Side-chain swaps in a nanobody against a Sphingobacterium protein

The target was a carbohydrate-binding domain-containing protein from Sphingobacterium, and the sequence used may represent just one domain of it. The site was mostly helical, with a few loops, and offered a mix of arginines, acidic residues and hydrophobic side chains, including two tryptophans.

Target sequence: MKKILIICICFLISTSGYGQKKSKQPVVSLPAIDNVVIDGQLKEWSGKLTAVNQDSSWSYSVARNGEYLYAAVKIKDKELQRDVVRWGITLGVHGNVKKKDGAELIYPVADREDIRELAQSDEYKGQDIRQVLLNTARGYQISGFQSLVNGNLSFSNNYGIQAQIRIDEHDNLCYEAVLPVSRLAIDKDKGPVGIQLQLNTMWSVMARSARANKGRAVAGGRSYATPQMPKNQSKVQTEVWILTILEQN

Starting nanobody: EVQLVESGGGVVQPGGSLRLSCAASGFTFSDYDMYWYRQAAGIERELIASIGPGKRTNYVDSVKGRFTISRDNSENTMYLQMNSLRAEDTGLYYCAADDLLLVDPDHVDEWFYWGQGTLVTVSS

In silico complex, binder last:
Amino acid sequence: MKKILIICICFLISTSGYGQKKSKQPVVSLPAIDNVVIDGQLKEWSGKLTAVNQDSSWSYSVARNGEYLYAAVKIKDKELQRDVVRWGITLGVHGNVKKKDGAELIYPVADREDIRELAQSDEYKGQDIRQVLLNTARGYQISGFQSLVNGNLSFSNNYGIQAQIRIDEHDNLCYEAVLPVSRLAIDKDKGPVGIQLQLNTMWSVMARSARANKGRAVAGGRSYATPQMPKNQSKVQTEVWILTILEQN
Amino acid sequence: EVQLVESGGGVVQPGGSLRLSCAASGFTFSDYDMYWYRQAAGIERELIASIGPGKRTNYVDSVKGRFTISRDNSENTMYLQMNSLRAEDTGLYYCAADDLLLVDPDHVDEWFYWGQGTLVTVSS
Repeated sequence: MKKILIICICFLISTSGYGQKKSKQPVVSLPAIDNVVIDGQLKEWSGKLTAVNQDSSWSYSVARNGEYLYAAVKIKDKELQRDVVRWGITLGVHGNVKKKDGAELIYPVADREDIRELAQSDEYKGQDIRQVLLNTARGYQISGFQSLVNGNLSFSNNYGIQAQIRIDEHDNLCYEAVLPVSRLAIDKDKGPVGIQLQLNTMWSVMARSARANKGRAVAGGRSYATPQMPKNQSKVQTEVWILTILEQN
Repeated sequence: EVQLVESGGGVVQPGGSLRLSCAASGFTFSDYDMYWYRQAAGIERELIASIGPGKRTNYVDSVKGRFTISRDNSENTMYLQMNSLRAEDTGLYYCAADDLLLVDPDHVDEWFYWGQGTLVTVSS
């Protein structure tokens, strides 16, 4: 079976990086975690990250307590870091709700107006482009959270949604996020949910944009043909799914 | 100052092969993601393949298994090997490199550096 890197692969891989072996994705319990400060410093996660890909190009963990879901990502590979500072990380909780566009947090999201100003002034030259792009973020992109409007959410919100990303002293890109379980659309009677962590790439965001515009003309940006899911010839996995049961308190 | 120059296009019969080249200058080639796009008459450009600085590749389904993208960072050149060509592969093939500031997938034309294109015609 081909390894498929598609946005909605909650059904395929909990054992990514092991080749093309088919396996059922097990339902797992999330580890407990306490005293998480969302500052992009991963010391609370020491020894708890799961490596992805044979070269351990990135690693992740998802944990919880009774009120909150936490995620951490560490990215060593420079190509993936460049993708993430441009296109963000999707943290999604999908699953057992029939309308089904689960809760998604995308961060970082560079501000397009700030980027246009930077491009005109050339002030970014001589600086670390990763940090330049991170500095332009103005909030979180959210969708599908209960009682929250889709769109940009302020960093200073009081809804319990936070994320931080930083470049650490070893030149890794480090991400932490927290989601309040109470804001997730979960029907506990309908079984497990899928937790998605995706390092976005040009291809993944183009596929998302084309799918959102299916069947209509796209002004300005123009559709770039019928969406086709890319075949990943390098076998680099940029997305993981965790199937789990989340109980609300 | 950025320049991308495609070459290697031509006329070929169905089932034939062509190799396109893209010579790049004016930027640090080894740091950039590189792309091949194609444009058939009357439709918008479509992304068909990409290759990253670490040589990770991606393809659309319609060309996978038939096309191979590659790069030579010491020669600042990207390639597209096209095998088993079909009539629907006819079009203008563009080399592209993203601006390091590209963050808007709906407006990539504004942020990409583009070559002028090389024509591939697949006809009997």

All structures and binding effects described here were predicted by a model, so none should be taken as an experimental result. Residues are numbered sequentially along each chain, without an antibody numbering scheme. Each mutant was built on and compared with the baseline, meaning the best design up to that point.

Mutant 1. D104G removed a CDR3 side chain that lay against target R112 and formed a salt bridge with it. Predicted binding was much weaker, and the model could not place the nanobody reliably. Losing the charge pair probably mattered, and glycine may also have loosened the loop.

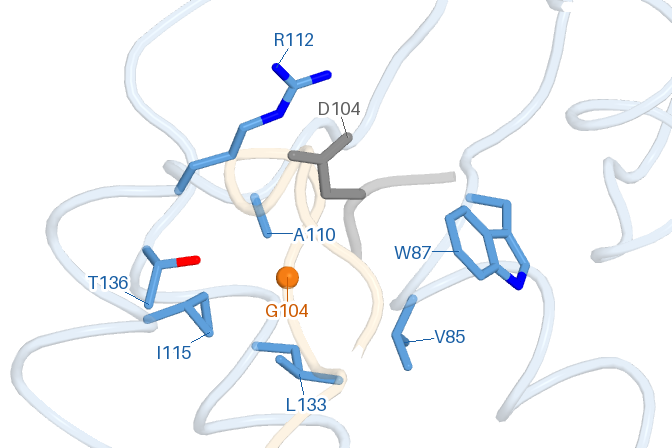
D104G laid onto the earlier pose near target W87 and R112, with the old side chain in gray, the new residue in orange and target residues in blue. The close-ups each come from a single predicted structure, whose polar contacts are dashed; the text goes by what most predictions agree on, which may be fewer bonds.

Mutant 2. L102I changed a CDR3 leucine that touched target W87 and M202 while its backbone hydrogen-bonded to target R86. This mutant badly underperformed in silico and gave no trustworthy pose. Isoleucine is just as greasy as leucine, so the likely problem was shape, since it branches right next to the backbone.

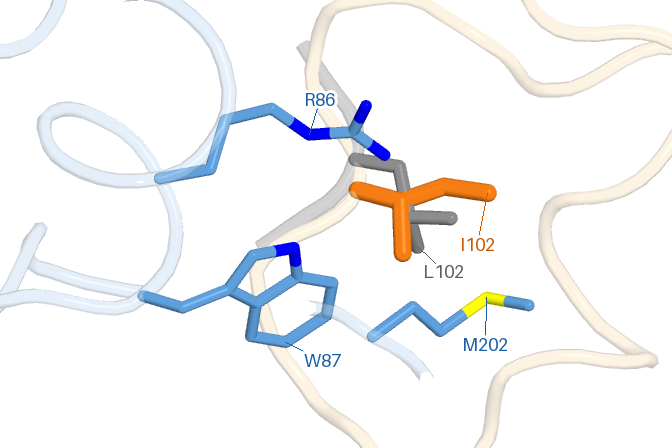
L102I beside target R86, W87 and M202.

Mutant 3. R56L+L102E paired another swap of that leucine with one in CDR2, where R56 formed salt bridges with target D77 and E79 and touched V236. Predicted binding was far weaker, with no dependable pose to inspect. A carboxylate would plausibly sit poorly against target W87 and M202, but the effects of the two swaps could not be separated.

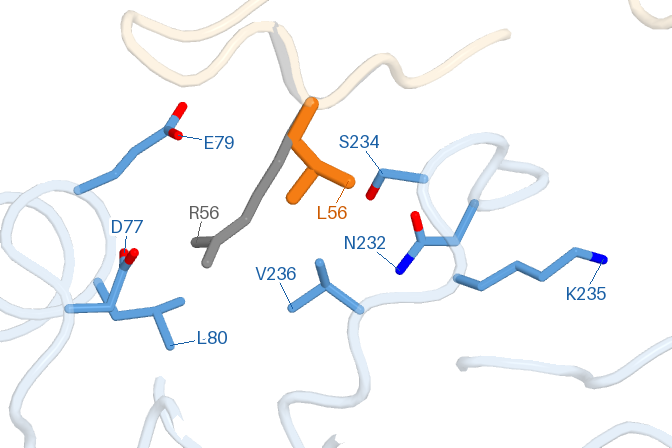
R56L laid onto the earlier pose near target D77, E79, L80 and V236.

Mutant 4. N58L replaced a CDR2 asparagine resting on target W203. It underperformed the baseline in silico. The leucine kept that contact and reached target N232, but binder S50 and S62 lost their hydrogen bonds to target W203 and Q228, respectively, and binder L47 came off target M206. The bulkier side chain seemingly disturbed its neighbors' fit.

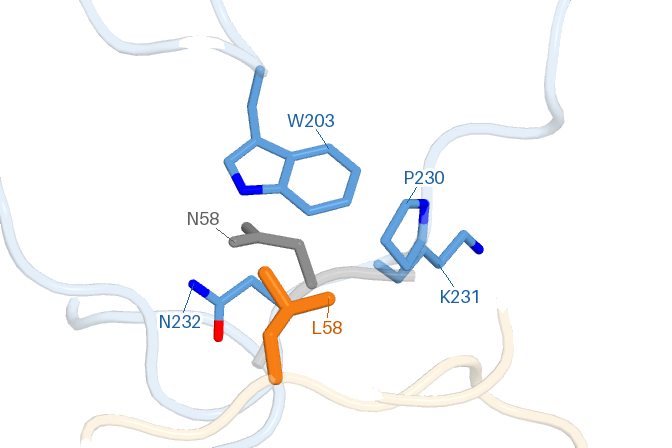
N58L with target W203, P230, K231 and N232.

Mutant 5. Y59V shortened a CDR2 side chain that leaned on target Q233. The result was much weaker predicted binding, and the geometry of the complex was left uncertain. That modest contact did not readily explain so large a drop.

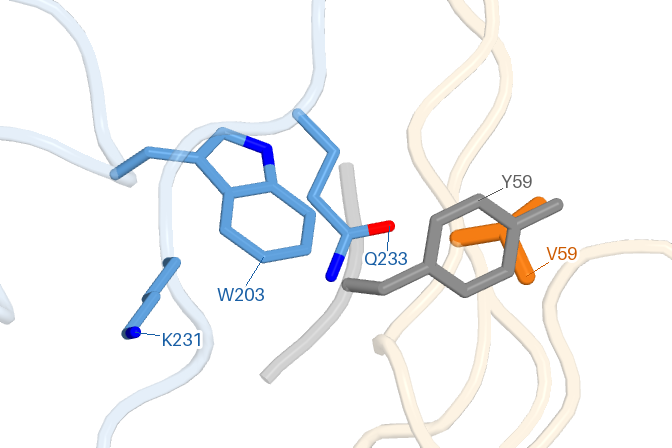
Y59V near target W203, K231 and Q233.

Mutant 6. L100E put an acid in place of a CDR3 leucine that contacted target I129. Predicted binding was stronger, and this became the baseline. The glutamate still lay against I129, while binder L101 and V108 lost contact with target I115 and M202, respectively. A negative charge may have suited the neighborhood of target R82, but no new salt bridge appeared, and the contacts alone did not account for the gain.

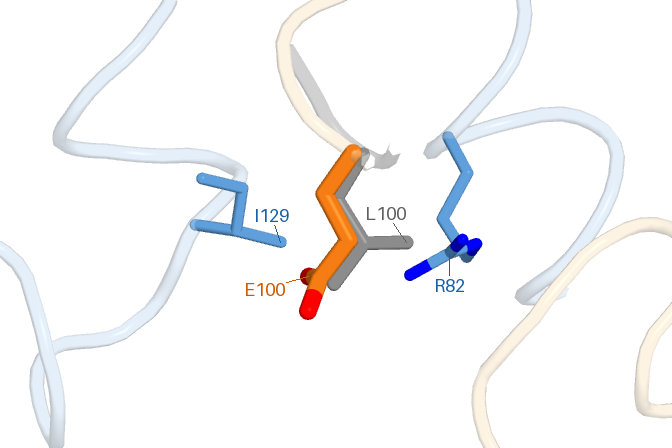
L100E with target R82 and I129.

Mutant 7. V103L enlarged a CDR3 valine nestled against target R86, A110 and I115. In silico, it underperformed the L100E baseline by a wide margin. The leucine kept all those partners and added target R112, so no lost contact was to blame. One possibility is that the space suited valine and took leucine only with strain.

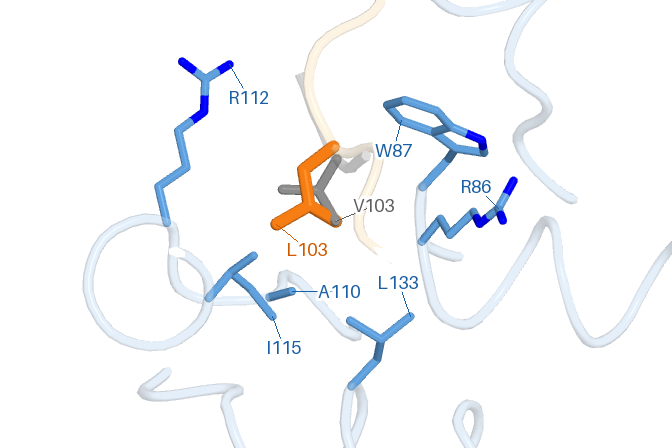
V103L among target R86, A110, R112 and I115.

Mutant 8. Y59N returned to the CDR2 tyrosine, which in this baseline only grazed target W203, K231 and Q233. Predicted binding was essentially unchanged, and the swap was not kept. Asparagine brushed the same residues, while binder L101 picked up target I115 and binder L102 picked up target M202. The ring thus looked dispensable here, suggesting that the earlier Y59V result reflected something about valine, perhaps its branching.

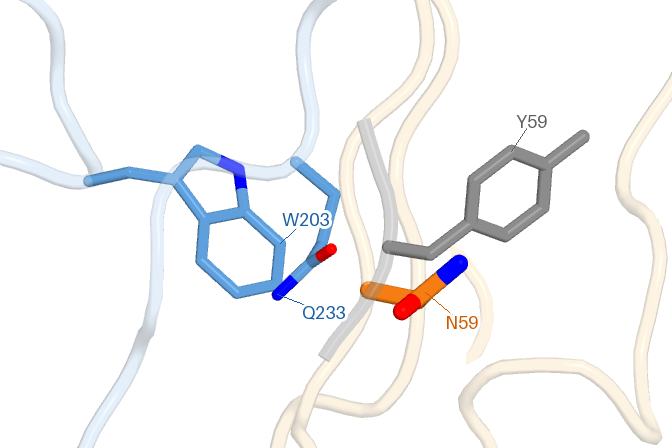
Y59N next to target W203 and Q233.

Mutant 9. D31Q+R56Y changed two loops at once. In CDR1, D31 made a backbone hydrogen bond to target R82, and in CDR2, R56 formed salt bridges with target D77 and E79 and lay against E79 and V236. The pair outperformed the baseline in silico, and both swaps were carried forward. Q31 only skimmed R82, whereas Y56 hydrogen-bonded to D77 and spread across target E79, L80, S234 and V236. Binder P105 also replaced binder F112 against target M202. Broader packing by the tyrosine was a plausible cause, although neither swap was tested alone.

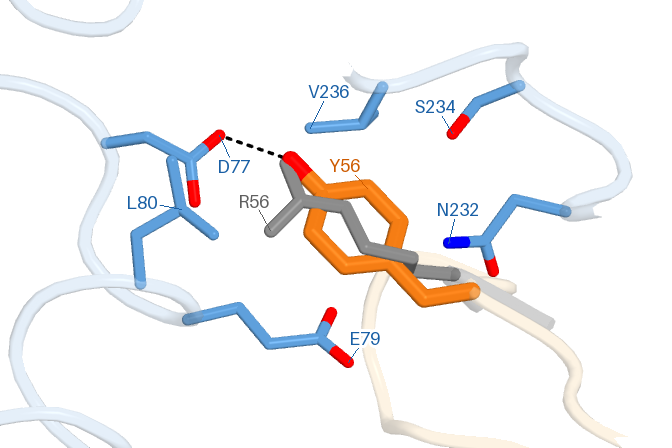
R56Y with target D77, E79, L80, S234 and V236.

Mutant 10. D104Q exchanged the aspartate paired with target R112 for a neutral amide. Predicted binding came out weaker. Glutamine still lay against R112, but made a hydrogen bond in place of the salt bridge. Binder W111 lost target R116, and contacts gained by binder Y56, L101 and F112 did not compensate. Together with D104G, this suggested that the charge itself was valuable.

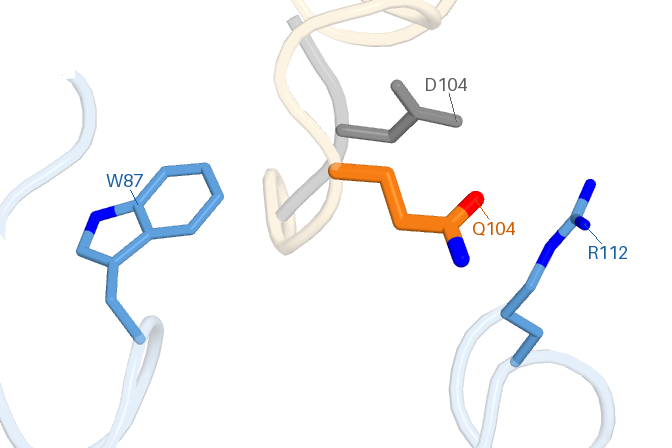
D104Q beside target W87 and R112.

Mutant 11. P53I replaced a CDR2 proline that sat against target E79. The mutant performed on a par with the baseline in silico, so proline stayed. Isoleucine kept the contact, added a backbone hydrogen bond to E79 and reached target R82, while binder Y56 settled against target D77. The extra contacts brought no clear benefit.

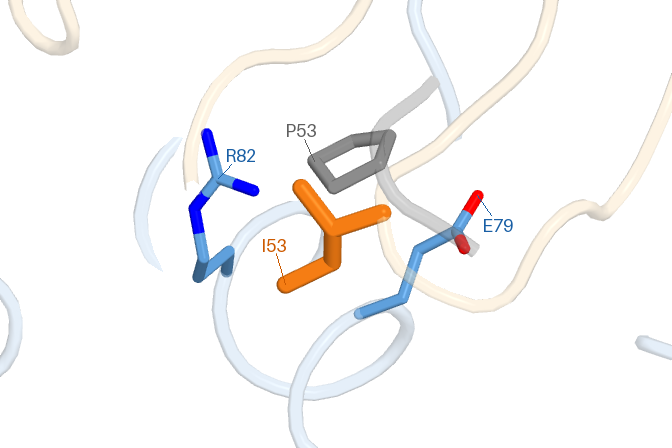
P53I with target E79 and R82.

Mutant 12. L102V trimmed the CDR3 leucine, which at this stage touched target W87 and held its backbone hydrogen bond to target R86. The swap weakened predicted binding. Valine preserved both interactions, while binder F112 took over from binder P105 at target M202. Like isoleucine, valine branches at the beta carbon, which strengthened the suspicion that this shape fitted the position poorly.

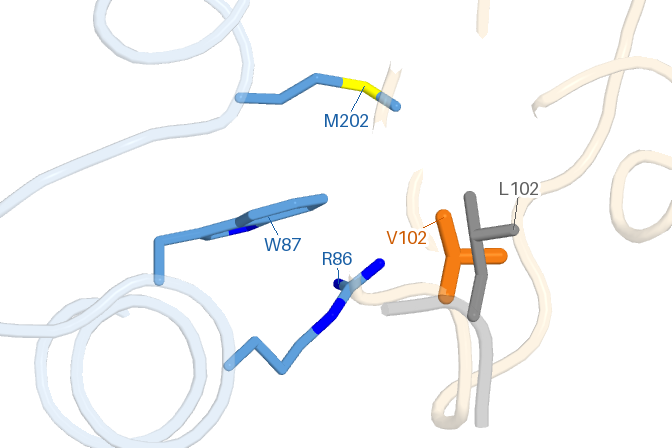
L102V near target R86, W87 and M202.

Mutant 13. Y56K put a positive charge where the tyrosine hydrogen-bonded to target D77 and covered E79, L80, S234 and V236. Predicted binding was far weaker. The pose shifted, and lysine formed a salt bridge with target D83, keeping only V236 of the former partners. Binder W111 also lost target R116. Despite the nearby acids, this patch appeared to value a broad ring with a polar tip over charge alone.

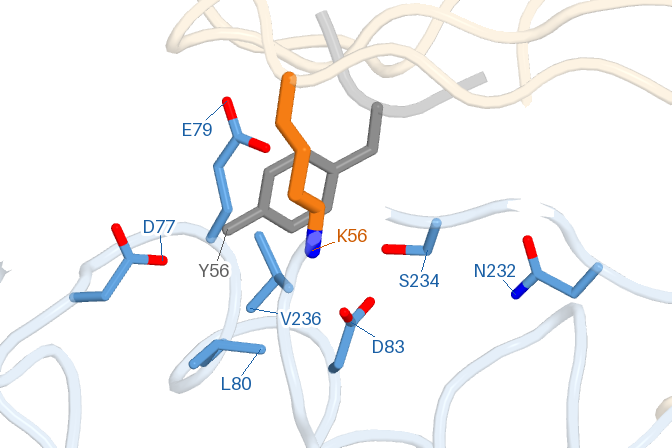
Y56K with target D77, E79, L80, D83 and V236.

Mutant 14. G52L+D104P changed a CDR2 glycine that scarcely reached target E79, along with the CDR3 aspartate salt-bridged to target R112. The combination underperformed severely in silico, and no reliable binding mode emerged. Proline removed the charge and may have distorted the loop, while leucine may have crowded CDR2. Either or both could have been responsible.

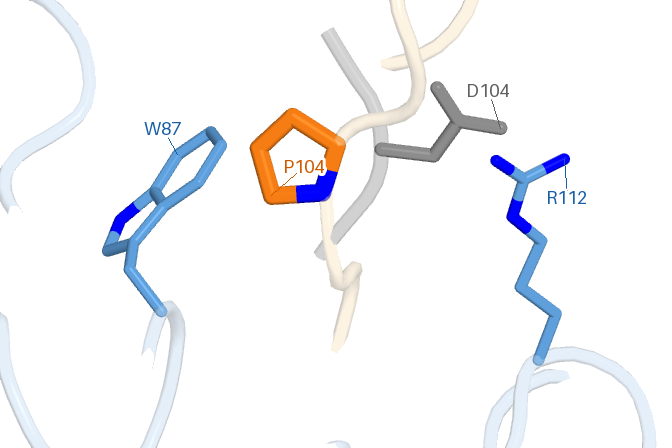
D104P near target W87 and R112.

Mutant 15. L102F introduced an aromatic ring where leucine rested on target W87 and hydrogen-bonded through its backbone to target R86. Predicted binding was stronger, making this the new baseline. Phenylalanine contacted both W87 and M202 of the target. Its own backbone bond to R86 was gone, but binder D99 and E100 each gained one, and binder D98 formed a salt bridge with target R82. Binder P105 and W111 lost target V205 and R116, respectively. The ring probably filled the hydrophobic patch better, without beta branching, and let the loop resettle against the arginines.

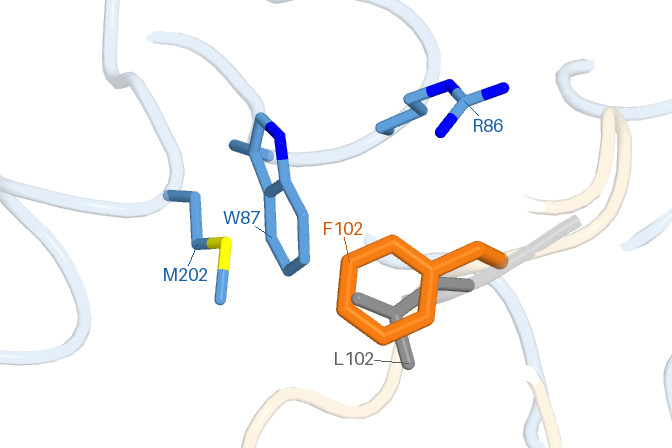
L102F with target R86, W87 and M202.

Mutant 16. Y32F removed the hydroxyl from a CDR1 tyrosine in glancing contact with target R82. It made no appreciable difference to predicted binding, and the baseline stood. Phenylalanine touched R82 just as lightly, so the hydroxyl probably contributed little.

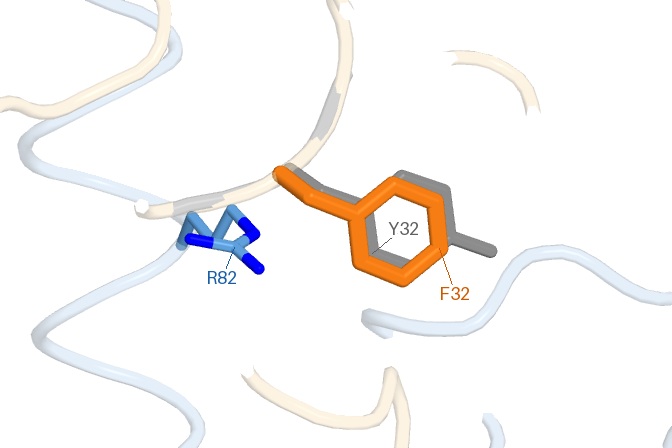
Y32F beside target R82.

The best design overall was D31Q+R56Y+L100E+L102F, which far outperformed the starting nanobody in silico and had a confidently predicted interface.

Final nanobody: EVQLVESGGGVVQPGGSLRLSCAASGFTFSQYDMYWYRQAAGIERELIASIGPGKYTNYVDSVKGRFTISRDNSENTMYLQMNSLRAEDTGLYYCAADDELFVDPDHVDEWFYWGQGTLVTVSS

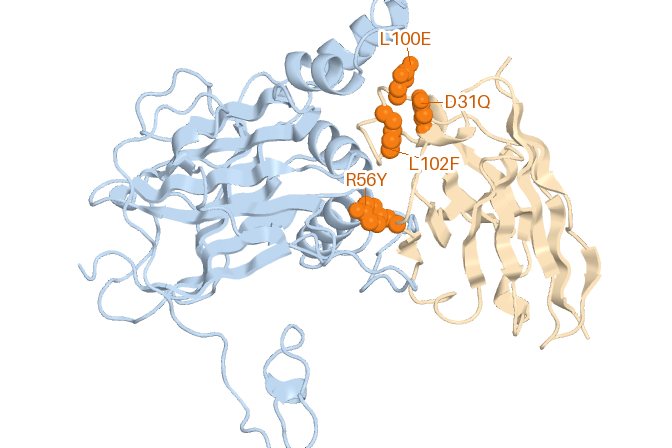
The whole final complex, with the target in pale blue, the binder in pale orange and the side chains that differ from the start as orange spheres.

The predictions favored a CDR3 that combined well-fitted hydrophobic side chains with acids facing the target's arginines. That meant phenylalanine at binder position 102 against target W87 and M202, a compact valine at 103, and aspartate at 104 to pair with target R112. Glutamate was preferred to leucine at 100. Binder D98 paired with target R82 and R86, and binder L101 and W111 covered target I115 and A119, although those positions were never varied.

In CDR2, the favored arrangement had tyrosine at 56, reaching target D77, E79, L80 and V236, and asparagine at 58 against target W203. The model tolerated Y32F, P53I and Y59N without rewarding them. It disfavored beta-branched residues at 102, valine at 59, leucine at 58 or 103, lysine at 56, and loss of the acid at 104. Extra contacts were no guarantee of stronger predicted binding, which seemed to depend more on matching shape and charge at each position.